Antibody Fv replacements against a 2-iminobutanoate/2-iminopropanoate deaminase

The site on this Actinomycetes 2-iminobutanoate/2-iminopropanoate deaminase mixes acidic side chains with glycine, alanine and aromatic residues. Carboxylates are costly to take out of water, so a binder must offer them polar partners while fitting closely against the less polar surface beside them.

Target sequence: MTISTYFPNSRRPTGAFSPAVRAGAMVFTSGHVGTDPETGQVAGDDIAAQTRATMESIGRTLEAAGAGFADVVSMTVYLTHGEDLRGMDAVYREFFDGTFPARSTVTVAGLARPDFRVEIDAIAIA

Starting Fv: VH: QVQLVQSGAEVKKPGASVKVSCKASGYTSTSFQIHWVRQAPGQRLEWMGWIYLSIRLTKYSQKFQGRVTITRDTSASTAYMELSSLRSEDTAVYYCAGPDTLSRRVLYLKYWGQGTLVTVSS VL: DIQMTQSPSTLSASVGDRVTITCRASQSVGSLLAWYQQKPGKAPKLLIYDASSLQSGVPSRFSGSGSGTEFTLTISSLQPDDFATYYCQQSLNGIYTFGQGTKVEIK

In silico complex, binder last:
């Protein structure tokens, strides 16, 4: 079985991870956060801006590995503030057509930087 | 049955812009993408970018970043490609294309529009 | 960027011939390769996806093989409808690159 790694637009992250890994039909993304791709800063202070940036980044990472949102079977959502659940979910649902993957949503003590409000990863079958 | 129908041929002068439309019908997924691919006379196909019709997500080829704008009108199921600062080298047939709606194969282009010839001449 | 080079650029063949077209990538693309057929004045038609999978509605005389950097499109018995130009396309990391094409002409 071949294990392959994928880097959207052939850009390697500075951290010790691959944005996507494929093992057979399974595609795993790393956790993605709500940063502006041009500046590297958070896309905004609010959960809606950060969720949108996160989901858009996952969409491009899935494409790089030959998958799309319709192939996603599981997502994990990490929030730093429990009150952000509804705001996150309002944006998150825009990326699906009413059929949703399995999901875990958890509140954590923190993410890699204090200004990150959300991190999301995905598992797809493609 | 997915069908992609493009706007008609255009003749432009250098420095102008062109906007080509692609109307999609028969697709069933919010994940349907419209890609733009061009082909100059006697040359290879060249990918320009894509847009989802139903969500706010676009992607551009690095070569065309800054000159191409891909937009959509979801209510009309139509994508648009606008290429600015036209040069004679931009003379080509411009295609819209999309992946198989019954499969998860977003990297392979099953459906193609008829093509739109854009001629840039002084 | 990954460069895609096809060989030959032009191929003359007769009906019934076995035709082989190759595509080389400048670095490994895994199995992320497609083959398209294009006739003059027409849009490309997808023949093969994922290196070796036959697209629905494409005749079984077409087959694809290879992985990594070397790929082959084979037409087992050339038919009159098969005189066309063929392109390979890689899509690793969401970057799409086509080969320069191989024109298959009647001998």
């Amino acid at each position: 079985m071949t294990i392959s790694t994928y880097f959207p637009n052939s850009r390697r992250p500075t951290g010790a991870f691959s944005p996507a890994v494929r093992a057979g039909a399974m595609v795993f993304t790393s956790g993605h956060v709500g940063t502006d791709p041009e500046t590297g800063q958070v896309a905004g202070d609010d959960i809606a801006a950060q969720t949108r940036a996160t989901m858009e980044s996952i969409g491009r990472t899935l494409e790089a590995a030959g998958a799309g949102f319709a192939d996603v079977v599981s997502m994990t959502v990490y929030l730093t503030h429990g009150e952000d659940l509804r705001g996150m979910d309002a944006v998150y649902r825009e990326f699906f057509d009413g059929t949703f993957p399995a999901r875990s949503t958890v509140t954590v003590a923190g993410l890699a930087r204090p200004d990150f409000r959300v991190e999301i990863d995905a598992i797809a079958i493609a | 049955q997915v069908q992609l129908v493009q706007s008609g041929a255009e003749v432009k002068k250098p420095g102008a812009s062109v906007k080509v439309s692609c109307k999609a019908s028969g697709y069933t997924s919010t994940s349907f993408q419209i890609h733009w691919v061009r082909q100059a006379p006697g040359q290879r196909l060249e990918w320009m970018g894509w847009i989802y019709l139903s969500i706010r997500l676009t992607k551009y080829s690095q070569k065309f970043q800054g000159r191409v704008t891909i937009t959509r009108d979801t209510s009309a199921s139509t994508a648009y490609m606008e290429l600015s600062s036209l040069r004679s080298e931009d003379t080509a047939v411009y295609y819209c294309a999309g992946p198989d709606t019954l499969s998860r194969r977003v990297l392979y282009l099953k459906y193609w529009g008829q093509g739109t010839l854009v001629t840039v001449s002084s | 960027d990954i460069q895609m080079t096809q060989s030959p650029s032009t191929l003359s063949a007769s009906v019934g011939d076995r035709v082989t077209i190759t595509c080389r990538a400048s670095q490994s693309v895994g199995s992320l390769l497609a083959w398209y057929q294009q006739k003059p004045g027409k849009a490309p038609k997808l023949l093969i996806y994922d290196a070796s999978s036959l697209q629905s509605g494409v005749p079984s005389r077409f087959s694809g093989s290879g992985s990594g950097t070397e790929f082959t499109l084979t037409i087992s018995s050339l038919q009159p409808d098969d005189f066309a130009t063929y392109y390979c396309q890689q899509s690793l990391n969401g970057i799409y690159t086509f080969g320069q094409g191989t024109k298959v002409e009647i001998k």

Numbering is sequential along each chain. All structures and binding effects here are computed predictions, however plausible, and none is measured.

1. This variant carries heavy-chain Thr58Gly and Leu107Gln with light-chain Leu92Ile and Gly94Ala; predicted affinity falls relative to the running best, which remains the starting Fv. Heavy-chain Gln107 hydrogen-bonds to target Glu63 where leucine packed, and light-chain Ala94 gains packing and a backbone hydrogen bond there. Light-chain Ile92 still rests on target Tyr6, but heavy-chain Gly58 loses the backbone bond to target Arg60. Target Glu63 also trades its bonds with heavy-chain Trp50 and Lys59 for bonds with heavy-chain Gln33 and Tyr52. The losses may outweigh the gains, though no single replacement can be blamed.

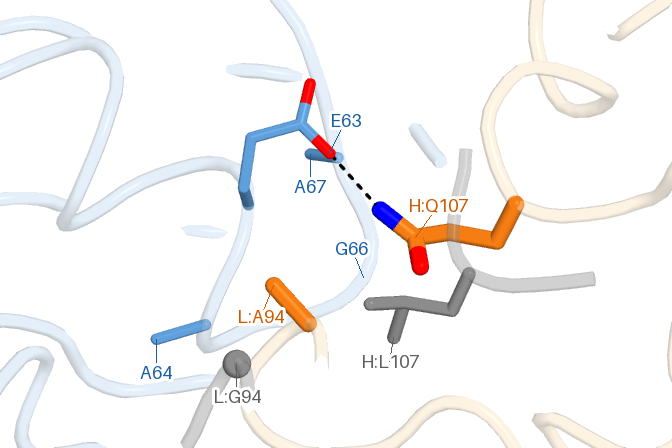
Heavy-chain Leu107Gln and light-chain Gly94Ala, with old side chains gray and new ones orange, beside target Glu63, Ala64, Gly66 and Ala67 in blue. Each close-up shows one of several predicted models, with close polar atoms joined by dashes; the text follows the consensus of the predictions, so the two can differ.

2. Against the running best, heavy-chain Ser29Asn, Leu57Ala and Lys59Gln with light-chain Ser91Asn are predicted to make a far poorer binder. Beforehand, heavy-chain Leu57 lies against target Glu56 and heavy-chain Lys59 forms a salt bridge with target Glu63, while the serines make little or no contact. Alanine shortens the reach and glutamine removes the charge. Either could matter, but the variant cannot be placed reliably on the target, so its contacts are unknown.

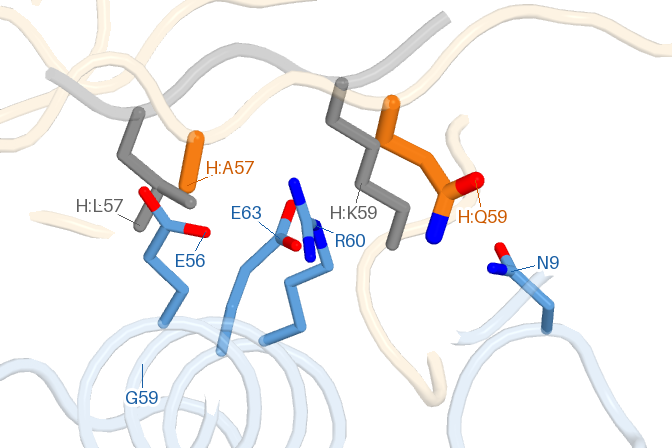
Heavy-chain Leu57Ala and Lys59Gln, overlaid on the earlier pose, near target Glu56, Arg60 and Glu63.

3. Relative to the running best, heavy-chain Leu57Met, Thr58Val and Arg104Val with light-chain Asn93Leu seem, in the model, to strongly disfavor complex formation. Light-chain Asn93 originally sits against target Tyr6 and Phe7 and hydrogen-bonds to the latter's backbone. A leucine side chain cannot make that bond, but without a dependable structure this loss is only one possible cause.

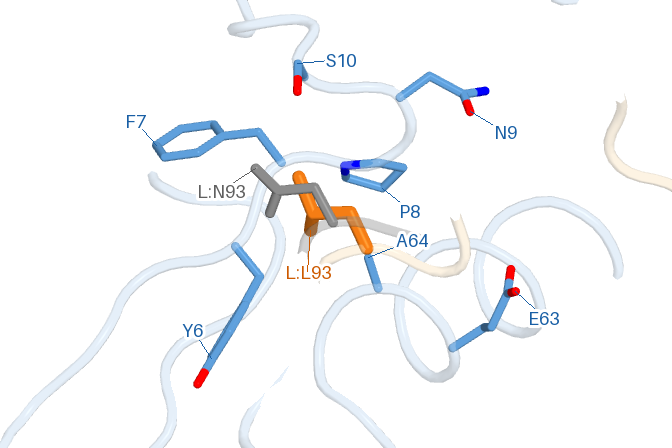
Light-chain Asn93Leu, overlaid on the earlier pose, near target Tyr6, Phe7, Asn9 and Ala64.

4. This variant carries heavy-chain Ser31Asp, Trp50Phe, Arg56Lys and Val106Tyr; predicted affinity drops far below the running best. Its binding geometry is uncertain. Phenylalanine lacks the ring NH that heavy-chain Trp50 donates to target Glu63. Tyrosine may also be too bulky where heavy-chain Val106 fits against target Gly66 and Ala67.

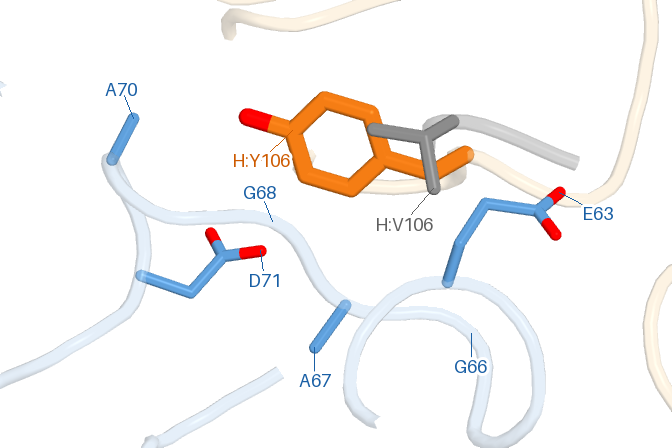
Heavy-chain Val106Tyr beside target Gly66, Ala67 and Gly68.

5. Against the running best, heavy-chain Trp50Phe, Leu57Tyr and Val106Tyr with light-chain Ile95Arg are predicted to give a much weaker binder. No trustworthy arrangement emerges. The concerns about heavy-chain positions 50 and 106 recur, and a long, charged side chain now replaces light-chain Ile95, which leans on target Asn9 in the running best.

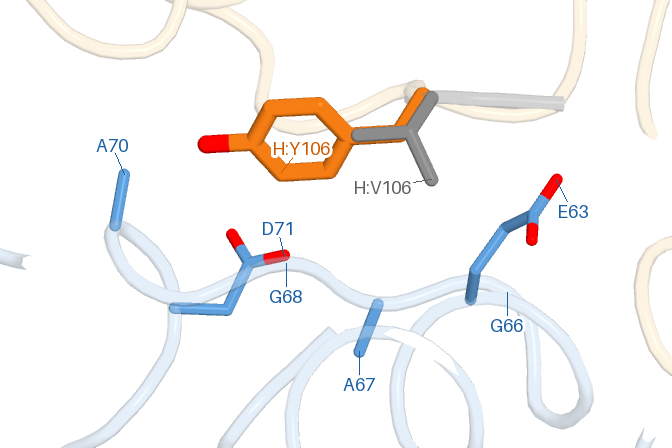
Heavy-chain Val106Tyr, overlaid on the earlier pose, near target Gly66, Ala67 and Gly68.

6. Relative to the running best, heavy-chain Thr30Lys, Arg104Tyr and Val106Asn with light-chain Asn93Gln are computed to disfavor the complex heavily. The new contacts are unresolved. Heavy-chain Thr30 adjoins target Asp97, so lysine looks complementary, yet it does not rescue this combination. Asparagine at heavy-chain 106 makes a nonpolar contact polar, and the longer light-chain Gln93 may misplace the amide that bonds to the target Phe7 backbone.

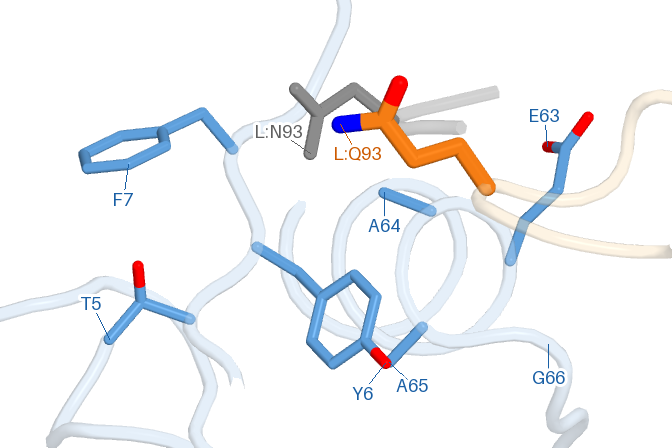
Light-chain Asn93Gln beside target Tyr6, Phe7 and Ala64.

7. This variant carries heavy-chain Val106Phe and light-chain Leu92Val; modelled affinity is far lower than for the running best. Its placement is unreliable, but the ring may crowd target Gly66 and Ala67, while the shorter light-chain Val92 may reach target Tyr6 less well than leucine. Aromatic and polar replacements of heavy-chain Val106 both accompany large setbacks, suggesting a preference for something compact and nonpolar.

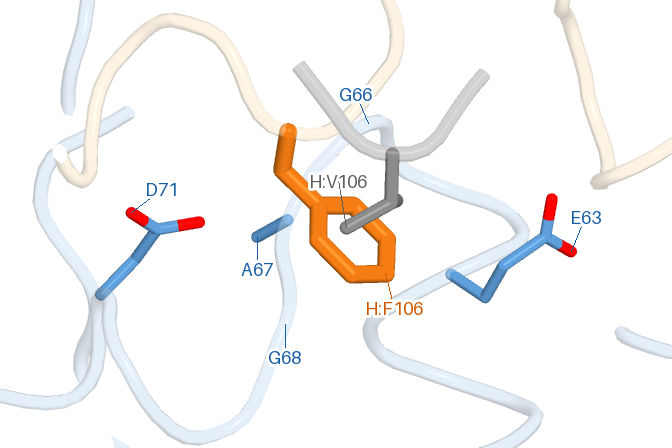
Heavy-chain Val106Phe beside target Gly66, Ala67 and Gly68.

8. Against the running best, heavy-chain Ser29Phe and Arg104Lys are predicted to leave a far poorer binder. Heavy-chain Ser29 only grazes target Asp97, as heavy-chain Arg104 does target Gly66 and Ala126, and lysine preserves the charge. The variant has no well-defined position, and these slight contacts do not explain the result.

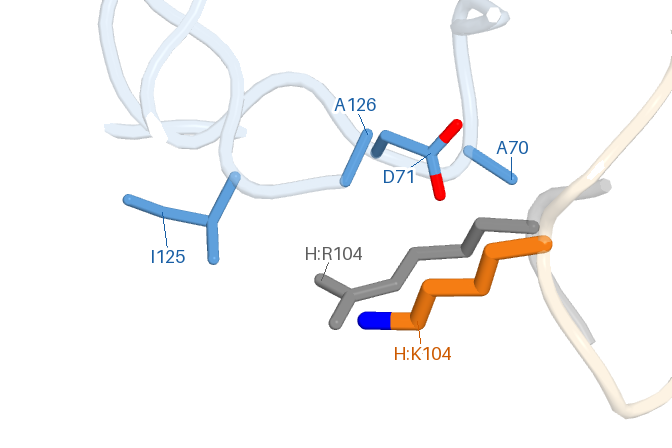
Heavy-chain Arg104Lys near target Asp71, Ile125 and Ala126.

9. Relative to the running best, heavy-chain Thr30Ile, Ser31Asp, Thr58Leu and Arg104Tyr are expected to strongly disfavor association. The model settles on no convincing complex. Adding aspartate and removing arginine make the binder more negative near target Asp71 and Asp97, so repulsion is plausible. Charge cannot be the whole story at heavy-chain 104, however, since the lysine variant also fares badly.

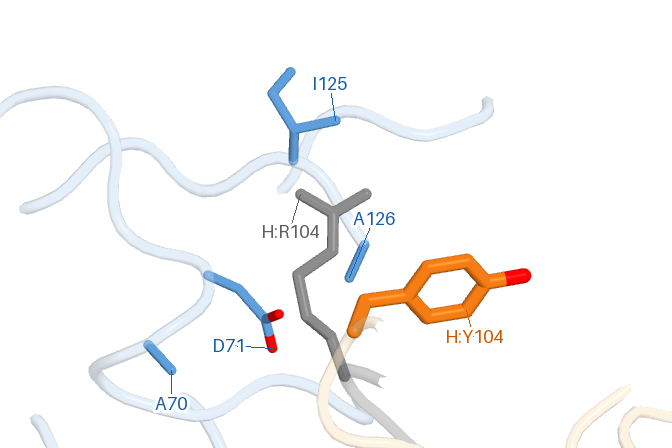
Heavy-chain Arg104Tyr, overlaid on the earlier pose, near target Asp71, Ile125 and Ala126.

10. This variant carries heavy-chain Ser31Ala and light-chain Tyr96Ser; predicted affinity falls steeply from the running best. Light-chain Tyr96 originally presses against target Glu63 and hydrogen-bonds to it, whereas heavy-chain Ser31 merely brushes target Phe69 and Ala70. Serine keeps tyrosine's hydroxyl but probably cannot span the same distance, although there is no reliable structure to confirm this.

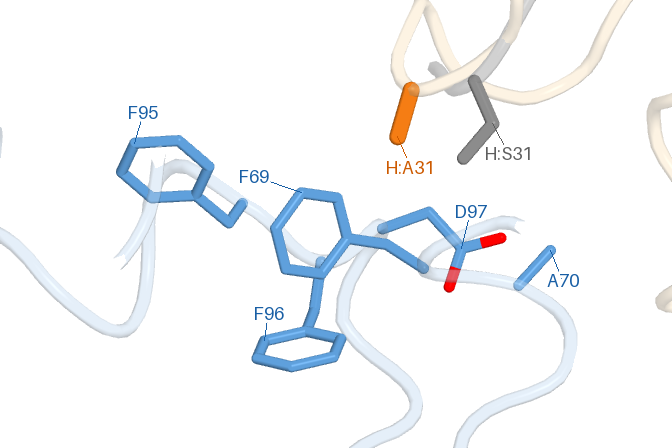
Heavy-chain Ser31Ala near target Phe69, Ala70, Phe95 and Asp97.

11. Against the running best, heavy-chain Lys59Tyr and light-chain Tyr96Asn are predicted to make a much poorer binder. Both replace partners of target Glu63, removing a positive charge and a long hydrogen-bond donor. The resulting geometry is unclear, but the carboxylate may be left short of partners. The starting Fv is still the running best.

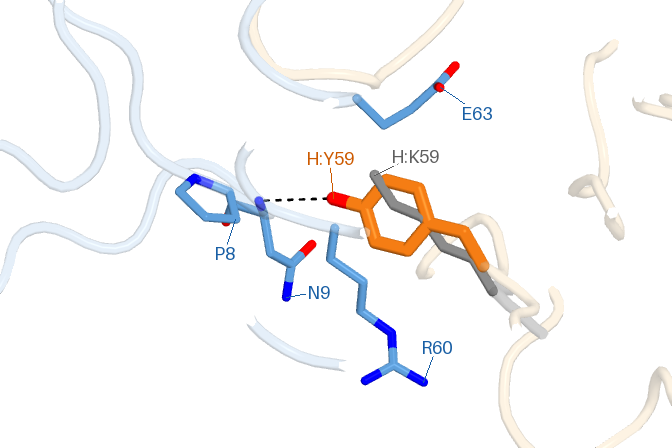
Heavy-chain Lys59Tyr near target Asn9, Arg60 and Glu63.

12. Relative to the running best, heavy-chain Leu107Lys and light-chain Asn93Phe seem, in the model, to favor complex formation, and both are carried forward. Heavy-chain Lys107 keeps leucine's contact with target Gly66 but not its packing on target Glu63. Light-chain Phe93 retains contact with target Tyr6 and the backbone bond to target Ala64, giving up bonds to target Phe7 and Asn9. The heavy-chain Arg104 backbone gains a bond to target Asp71. Target Glu63 makes the same switch to heavy-chain Gln33 and Tyr52 as in variant 1, so that alone does not explain the gain. Positive charge near the acids, or aromatic packing on target Tyr6, may help.

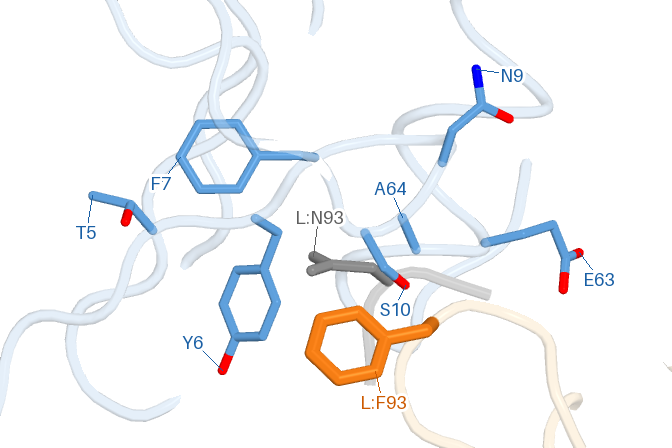
Light-chain Asn93Phe beside target Tyr6, Phe7, Asn9 and Ala64.

13. This variant carries heavy-chain Thr28Arg, Gln33Asn, Thr101Val and Ser103Leu; predicted affinity rises relative to the running best, and all are kept. Heavy-chain Leu103 lies against target Asp71, which serine scarcely reaches, and heavy-chain Asn33 preserves the hydrogen bond to target Glu63. Heavy-chain Arg28 and Val101 stay at the margins, by target Asp97 and Ala70 respectively. Elsewhere, heavy-chain Ser31 bonds to the target Phe95 backbone, heavy-chain Tyr52 settles against target Glu63 and light-chain Leu92 meets target Ala65, while light-chain Leu32 leaves target Gly66. A closer overall fit may explain the benefit, which belongs to the whole set.

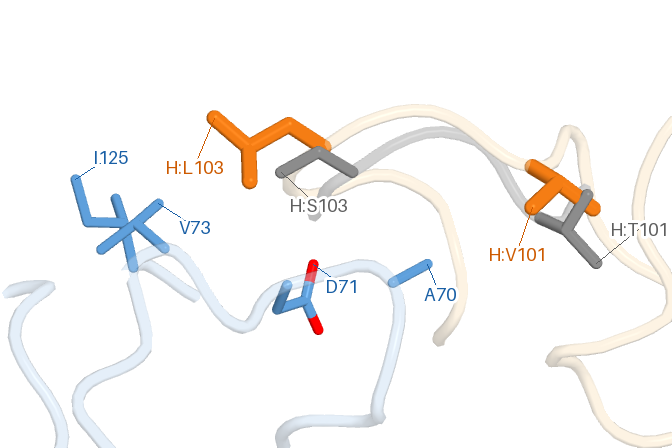
Heavy-chain Ser103Leu and Thr101Val near target Ala70, Asp71, Val73 and Ile125.

14. Against the running best, heavy-chain Asn33Gln, Leu103Thr and Lys107Pro with light-chain Phe93Asn are predicted to leave a far poorer binder, and none is kept. In the running best, heavy-chain Lys107 now forms a salt bridge with target Glu63 and covers target Gly66 and Ala67. Proline removes that charge and constrains the loop, while heavy-chain Thr103 offers target Asp71 less packing surface. The other replacements restore starting residues. With no credible complex, the causes remain inferences.

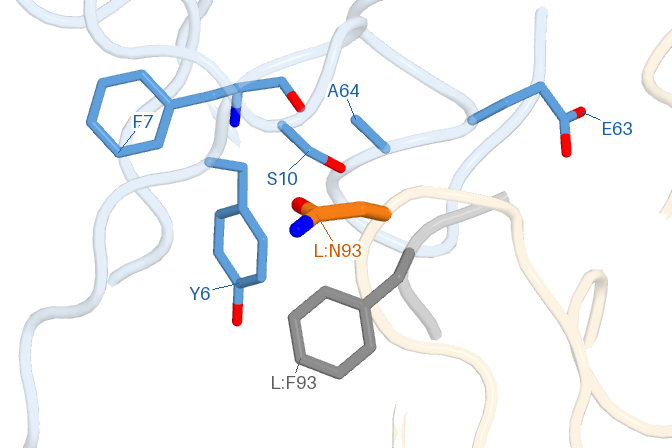
Light-chain Phe93Asn beside target Tyr6, Phe7 and Ala64.

The overall best is variant 13, combining heavy-chain Thr28Arg, Gln33Asn, Thr101Val, Ser103Leu and Leu107Lys with light-chain Asn93Phe. It is predicted to bind far better than the starting Fv, with moderate confidence in its modelled interface.

Final Fv: VH: QVQLVQSGAEVKKPGASVKVSCKASGYRSTSFNIHWVRQAPGQRLEWMGWIYLSIRLTKYSQKFQGRVTITRDTSASTAYMELSSLRSEDTAVYYCAGPDVLLRRVKYLKYWGQGTLVTVSS VL: DIQMTQSPSTLSASVGDRVTITCRASQSVGSLLAWYQQKPGKAPKLLIYDASSLQSGVPSRFSGSGSGTEFTLTISSLQPDDFATYYCQQSLFGIYTFGQGTKVEIK

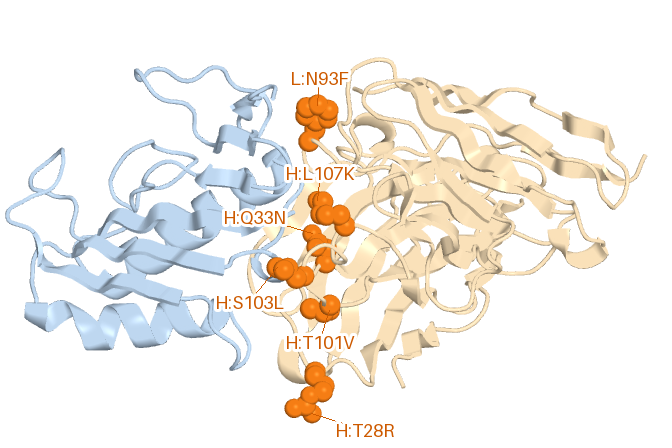
The whole final complex, with the target pale blue, the binder pale orange and side chains that differ from the start as orange spheres.

The predictions favor surrounding target Glu63 with hydrogen-bond donors and positive charge, here heavy-chain Asn33, Tyr52 and Lys107, backed by the heavy-chain Trp50 ring and the light-chain Gly94 backbone. Small hydroxyl residues at heavy-chain 29 to 31 suit target Asp97, and heavy-chain Arg56 pairs with target Glu56. Nonpolar side chains complete the interface: light-chain Leu92 and Phe93 on target Tyr6, heavy-chain Ile55 on target Phe69 and Phe95, and heavy-chain Leu103 against target Asp71.

The predictions disfavor combinations that put aspartate at heavy-chain 31, aromatic or polar residues at heavy-chain 106, proline at heavy-chain 107 or short side chains at light-chain 96. The same holds for replacing heavy-chain Arg104, which finally rests on target Ile125 and Ala126. No replacement is tested alone, so each preference is provisional.